# Nanobody substitutions against a fatty acid kinase domain

The target is a bacterial protein containing a fatty acid kinase subunit A-like middle domain, and the sequence used may cover only that domain. Its site consists of two helical stretches and an adjoining loop.

Target sequence: MRRYVLEFVLDTHNASLETIRNSLVEFGDCLQISRINQETAGDSESFKIQIQTEEPTAIFDICSEFGRIKSVKINENGG

The starting binder is a 124-residue nanobody: QVQLQESGGGLVQPGGSLRLSCAASGRLSIYFSMGWFRQAPGKGREFVASISQRTGSTDYTDSVKGRFTISRDNAKNTMYLQMNNLKPEDTATYYCARLVRARPVRSVSDALHWGQGTQVTVSS

Modelled complex:
């Protein structure tokens, strides 16, 4: 199974850092989540997320329920 | 934004049956689970049953095993709770929830979204 390093931004209204971590930890490792500036309109929070995974589709599917995904970078390990 | 709507509650005599439904709308991941919790007056919400969206694996609190059956219809984005042989202690407001684990889990702290609740009253 190929492994990927994913990096993206997640804008969400209702998911905390802990909630995001708990949902993703089963689908990857080396998970890093940091809050970034709340300069988006409305009350949403933005998180920068980095994770290594063999299931990038699962990561994006999970995060799309939390909110909007943007600034996506995807690299294969060994690339 | 995910929205959850329960239906199917009501008044029923002991020994009766009800089927609760939870219709979900919005962007739904199959990598979450869903569950039913209930709250009697003056008490906290307690776990009743949960089901994995992806696998269909289930879990139940001991007091409902053999009487309640949780199921899902992923095509309709709907979860069900079939409640048979109802007892007065089953009286509560029943809530459906999206749970942020792929496997069935029991904790209120794993809930991301809650429905509005539907009342189940079991009395003579």
């Amino acid at each position: 199974m190929r492994r990927y390093v994913l990096e993206f931004v997640l804008d969400t209204h209702n998911a905390s850092l802990e909630t995001i971590r708990n949902s993703l930890v089963e689908f990857g490792d080396c998970l890093q989540i940091s809050r970034i500036n709340q300069e988006t309109a409305g009350d949403s929070e933005s998180f920068k997320i980095q994770i290594q995974t063999e299931e990038p589709t699962a990561i994006f599917d999970i995060c799309s329920e939390f909110g909007r995904i943007k600034s996506v970078k995807i690299n294969e390990n060994g690339g | 934004q995910v929205q959850l709507q329960e239906s199917g509650g009501g008044l029923v005599q002991p020994g009766g049956s009800l089927r609760l439904s939870c219709a979900a709308s919005g962007r739904l991941s199959i990598y979450f689970s869903m569950g039913w919790f209930r709250q009697a007056p003056g008490k906290g919400r307690e776990f009743v049953a949960s089901i994995s969206q992806r696998t269909g694996s289930t879990d139940y609190t001991d007091s409902v095993k053999g009487r309640f059956t949780i199921s899902r219809d992923n095509a309709k984005n709907t979860m069900y709770l079939q409640m048979n042989n109802l007892k007065p202690e089953d009286t509560a407001t029943y809530y459906c929830a999206r749970l942020v684990r792929a496997r069935p889990v029991r904790s209120v702290s794993d809930a991301l979204h809650w429905g509005q609740g539907t009342q189940v009253t079991v009395s003579s």

Numbering runs sequentially along each chain, not by an antibody scheme. The site includes target T19, N22 and S23 in one helical stretch, E26 and F27 in the loop, and A58, D61, I62, E65 and F66 in the other stretch. All structures and binding effects here come from computed models of the complex, not from measurement. Each candidate carries substitutions in the binder and is compared with the reference, the best design so far.

1. In CDR1, F32 rests on target I62, E65 and F66, while R98 in CDR3 forms a salt bridge with target E65. What do F32->W and R98->Y do? They are predicted to weaken binding, and no reliable pose emerges. Losing the charge pair or crowding the phenylalanine's space could each explain it.

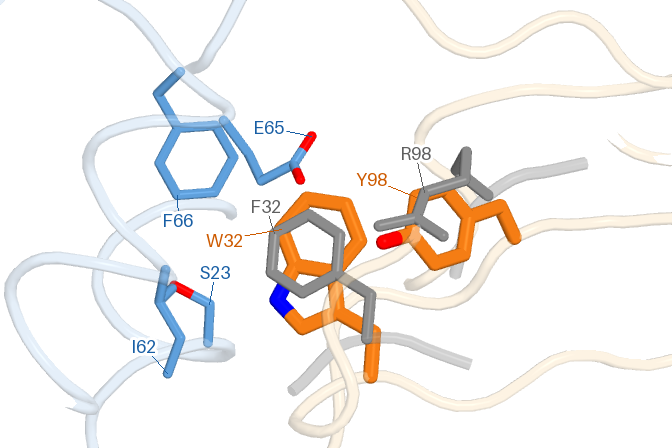
F32->W and R98->Y beside target I62, E65 and F66, with old side chains gray, new ones orange and target residues blue. These views use one predicted model apiece and draw its polar contacts as dashes; the text goes by what most predictions agree on, which may be fewer bonds.

2. V100 lies against target T19 and F66, and R103 grazes target E26. How do V100->F and R103->S fare? Predicted affinity is about unchanged, so the reference stays. F100 meets target T19 and N22 and makes a backbone hydrogen bond to S23, while S103 hydrogen-bonds to E26. Packing lost elsewhere may offset these gains.

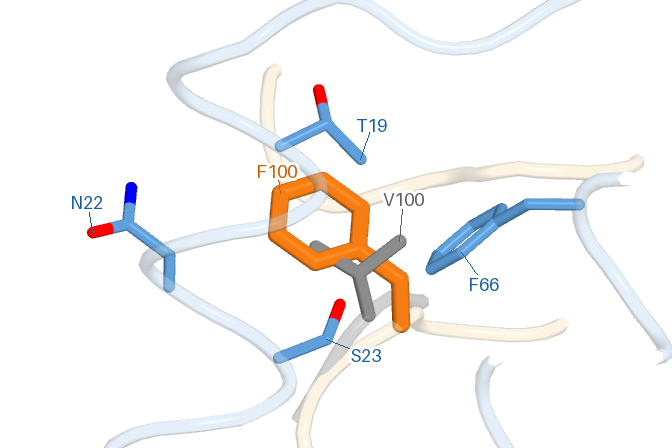
V100->F with target T19, N22, S23 and F66.

3. Like F32, L112 contacts target F66, and it also reaches target N14. What follows from F32->Y with L112->D? The candidate is expected to be a much weaker binder and has no dependable pose. Both substitutions bring polar groups toward a hydrophobic patch, plausibly at the cost of shedding water.

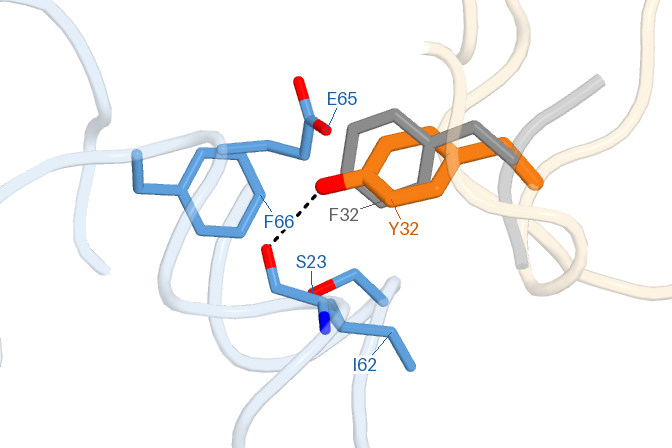
F32->Y with target I62, E65 and F66.

4. S52 and S57 in CDR2 make no lasting target contact, while R101 lies along target N22 and hydrogen-bonds to its backbone. What about S52->A, S57->D and R101->K? Predicted affinity rises, and this becomes the reference. K101 keeps arginine's contacts and the other two stay clear of the target, so the contacts do not explain the gain.

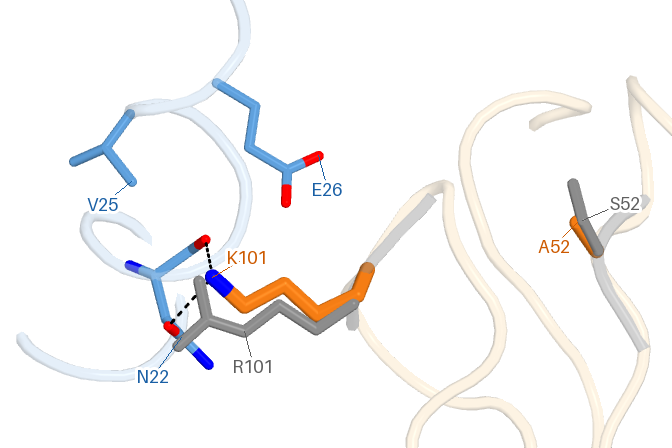
R101->K and S52->A, with target N22, V25 and E26.

5. R98 pairs with target E65, and D110 only brushes target N22. How does the calculation treat R98->F with D110->S? It strongly disfavors them and settles on no trustworthy pose. Phenylalanine cannot balance a glutamate's charge, which makes the missing salt bridge the likelier cause.

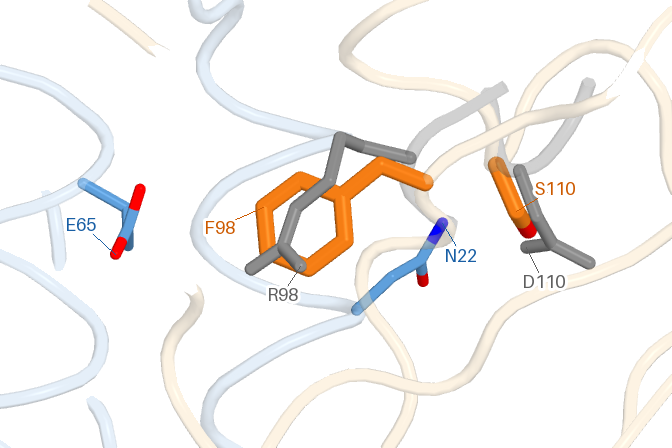
R98->F and D110->S with target N22 and E65.

6. Q53 has no stable target contact, and K101 bonds to the backbone of target N22. Where do Q53->G and K101->R lead? Predicted affinity falls. R101 still lies against N22 but lacks the hydrogen bond, and V100 loses target F66. Lysine may fit better, although arginine made that bond in the starting design and glycine could also have loosened CDR2.

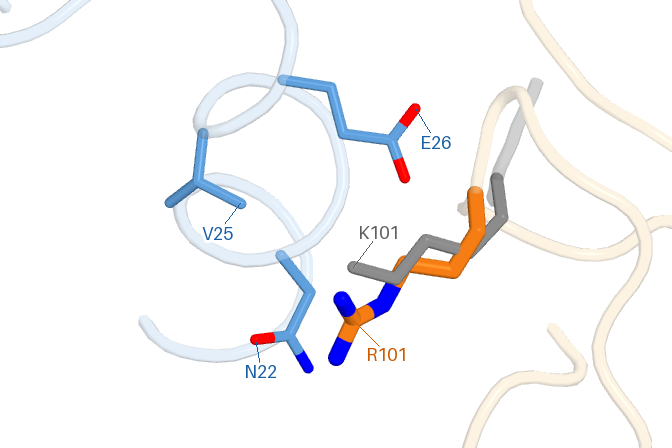
K101->R with target N22, V25 and E26.

7. Y31 nestles among target F27, A58, D61 and I62, and V100 sits on target T19 and F66. What is the effect of Y31->I with V100->W? They are predicted to weaken binding greatly, leaving the pose uncertain. Isoleucine may not cover the ring's footprint, and tryptophan may be too large even where phenylalanine was accommodated.

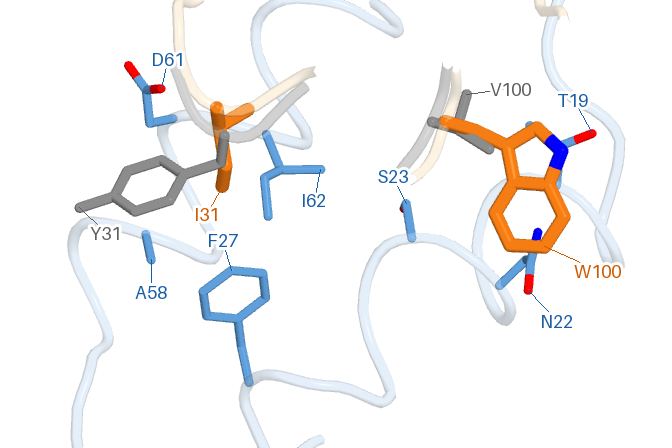
Y31->I and V100->W laid onto the reference pose, with target T19, N22, F27 and I62.

8. Together, Y31 and F32 span the target from F27 across I62 to F66. What happens with Y31->G and F32->V? Predicted affinity falls sharply, and the model cannot place the binder with confidence. Removing both rings probably takes away much of the buried hydrophobic surface.

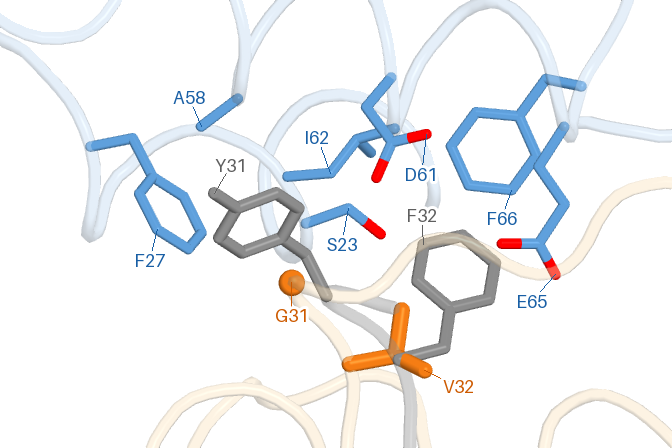
Y31->G and F32->V with target F27, I62 and F66.

9. L28 skims target E65, while S29 hydrogen-bonds to target D61 and, through a backbone bond, to E65. How do L28->I and S29->G compare? The candidate is expected to be a weaker binder. Neither new residue holds a contact, and binder I30 loses its backbone bond to D61. Despite new salt bridges elsewhere, CDR1 seems less well anchored without serine.

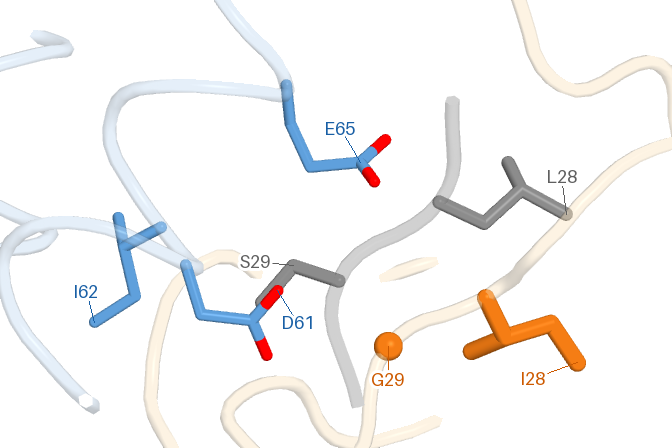
S29->G and L28->I with target D61, I62 and E65.

10. L28 has only that light contact with target E65, and S109 has no steady partner. What comes of L28->T with S109->D? The calculation favors the pair, giving a new reference. Neither residue gains a contact, but V100 shifts from target T19 to N22 and S23, and K101 reaches target E26. The benefit may be an indirect reseating of CDR3.

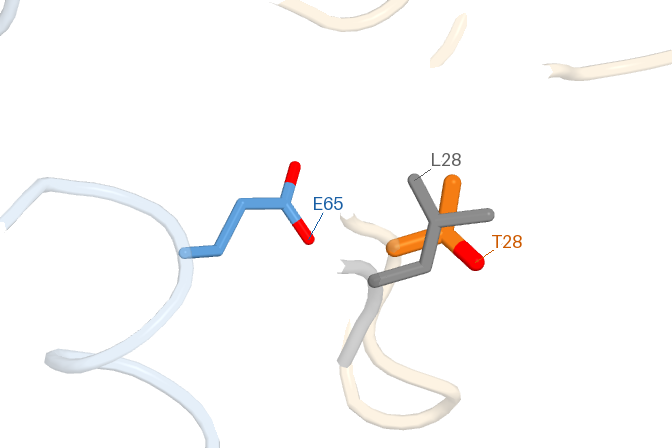
L28->T beside target E65.

11. S29 bonds to target D61 and E65, and K101 bonds to target N22 while lying against E26. What do S29->N and K101->T bring? They are predicted to weaken binding. N29 bonds only to the backbone of D61, and T101 scarcely reaches N22 or E26. Threonine is probably too short, and a new salt bridge from R103 to E26 does not compensate.

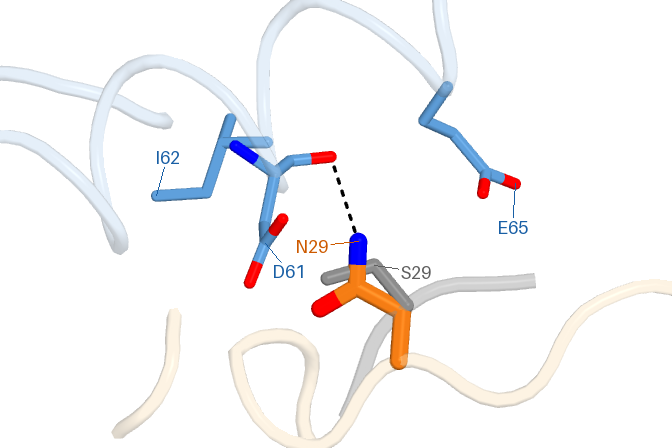
S29->N with target D61, I62 and E65.

12. Binder R27 bonds to the backbone of target S64, Y31 sits between target F27 and I62, and R98 pairs with target E65. How do R27->H, Y31->F and R98->L fare? Predicted affinity drops steeply. F31 keeps tyrosine's contacts, but H27 and L98 only graze the target, and K101 and R103 lose contacts with E26. The broken salt bridge is the leading suspect, consistent with candidates 1 and 5.

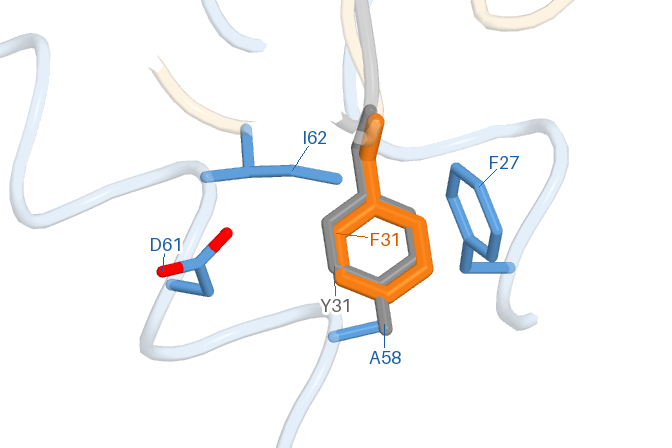
Y31->F with target F27, A58, D61 and I62.

13. Y31 and F32 flank target I62, and K101 contacts target N22 and E26. What is predicted for Y31->P, F32->L and K101->Y? This is expected to be a far weaker binder, with no convincing pose. CDR1 loses both rings, proline restricts its backbone, and a positive charge near E26 disappears. Any of these could contribute.

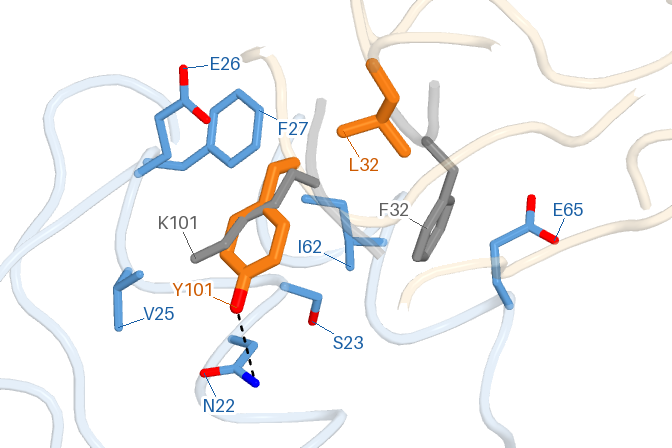
K101->Y and F32->L with target N22, E26, I62 and E65.

14. I30 brushes target D61, R54 brushes target F27 and E55, and V100 rests on target N22 and S23. What results from I30->K, R54->Y and V100->Q? The calculation disfavors them. K30 and Y54 remain marginal, while Q100 keeps N22 and adds a backbone bond to S23. K101 loses its bond to N22, suggesting that glutamine may disturb its neighbor.

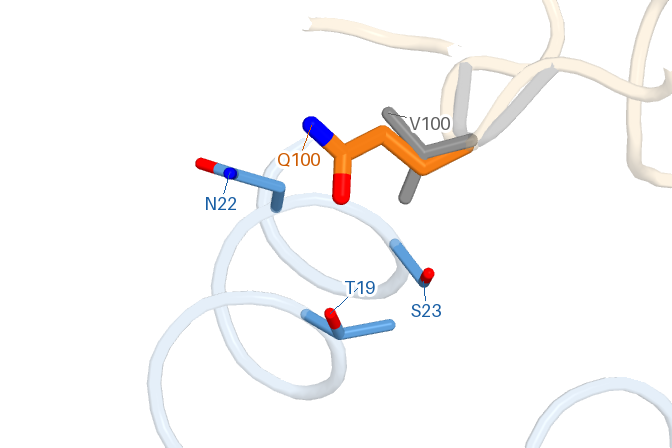
V100->Q with target T19, N22 and S23.

15. Binder R27 lies against target S64 and bonds to its backbone, while R54 is at the fringe of target F27 and E55. What about R27->G with R54->Y? Predicted affinity rises, and the candidate becomes the reference. G27 merely skims target E65, but Y54 now settles against target F27. Aromatic packing may help, yet Y54 made little contact in candidate 14, so glycine's flexibility may matter too.

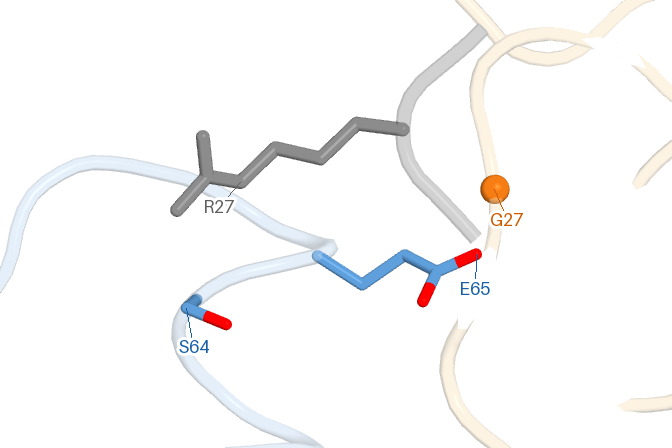
R27->G with target S64 and E65.

16. F32 covers target I62, E65 and F66, and R103 lies against target E26 with a backbone hydrogen bond. How do F32->M and R103->D perform? They are predicted to weaken binding severely, and the pose is unresolved. Methionine lacks the flat ring, and aspartate may repel E26 where neutral serine was tolerated.

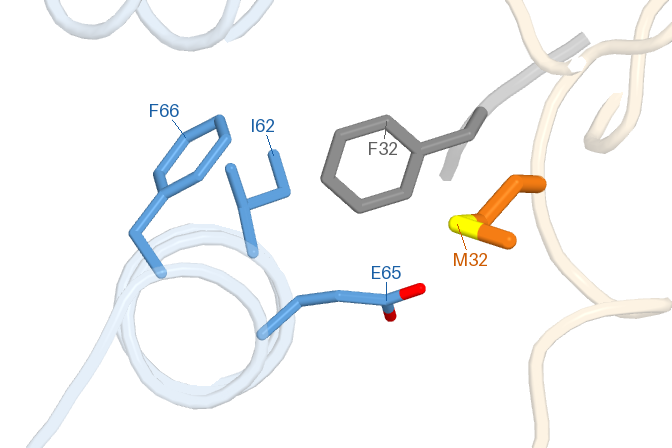
F32->M laid onto the reference pose, with target I62, E65 and F66.

17. K101 contacts target N22 and E26, A102 rests on target F27 with a backbone bond to E26, and L112 grazes target T19 and F66. What do K101->R, A102->Q and L112->I do? The calculation strongly disfavors them. R101 hydrogen-bonds to N22 but loses the backbone bond and the E26 contact, Q102 keeps its bond but leaves F27, and I112 stays peripheral. The larger side chains at 101 and 102 probably fit poorly against the target's loop.

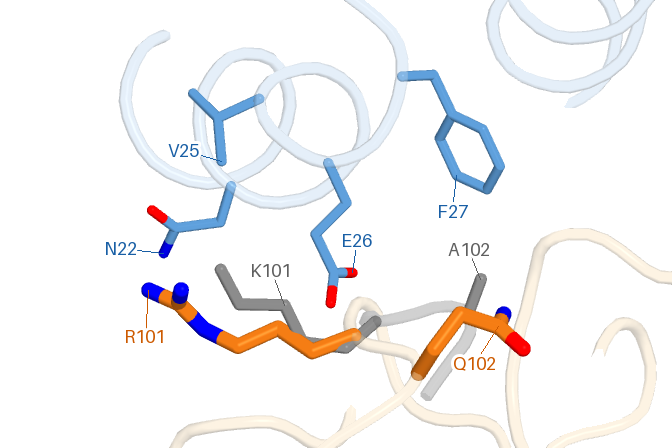
K101->R and A102->Q with target N22, E26 and F27.

The best design is candidate 15, which carries R27->G, L28->T, S52->A, R54->Y, S57->D, R101->K and S109->D. It has a confidently modelled interface and is expected to be a much stronger binder than the start.

Final sequence: QVQLQESGGGLVQPGGSLRLSCAASGGTSIYFSMGWFRQAPGKGREFVASIAQYTGDTDYTDSVKGRFTISRDNAKNTMYLQMNNLKPEDTATYYCARLVKARPVRSVDDALHWGQGTQVTVSS

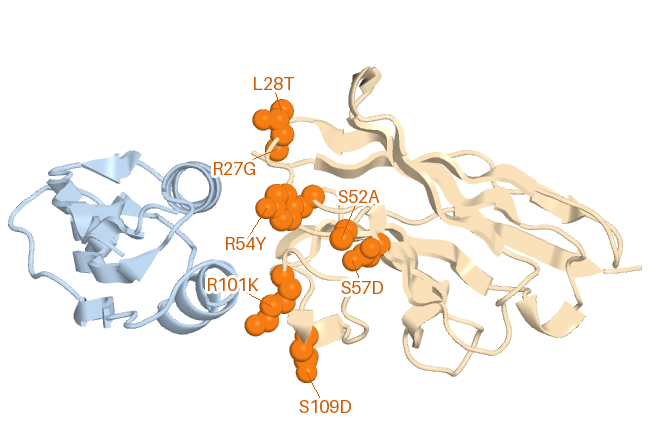
The final complex, with the target pale blue, the binder pale orange and side chains that differ from the start as orange spheres.

The predictions favor a binder that covers the target's hydrophobic patch and engages the acidic residues around it. That means an aromatic ring at 31 against target F27, A58 and I62, phenylalanine at 32 against I62 and F66, and arginine at 98 paired with E65. Serine at 29 supports this face through hydrogen bonding. Across the site, the favored design sets valine at 100 against target T19, N22 and S23, lysine at 101 along N22 and E26, and small A102 with aromatic Y54 against F27. Backbone bonds from 102 and 103 hold E26.

The predictions argue against replacing F32, removing the ring at 31 or the charge at 98, enlarging 102, or placing an acid at 103 or 112. The gains came with substitutions at the margins and a conservative change at 101. Because substitutions always came in groups, each of these preferences remains an inference.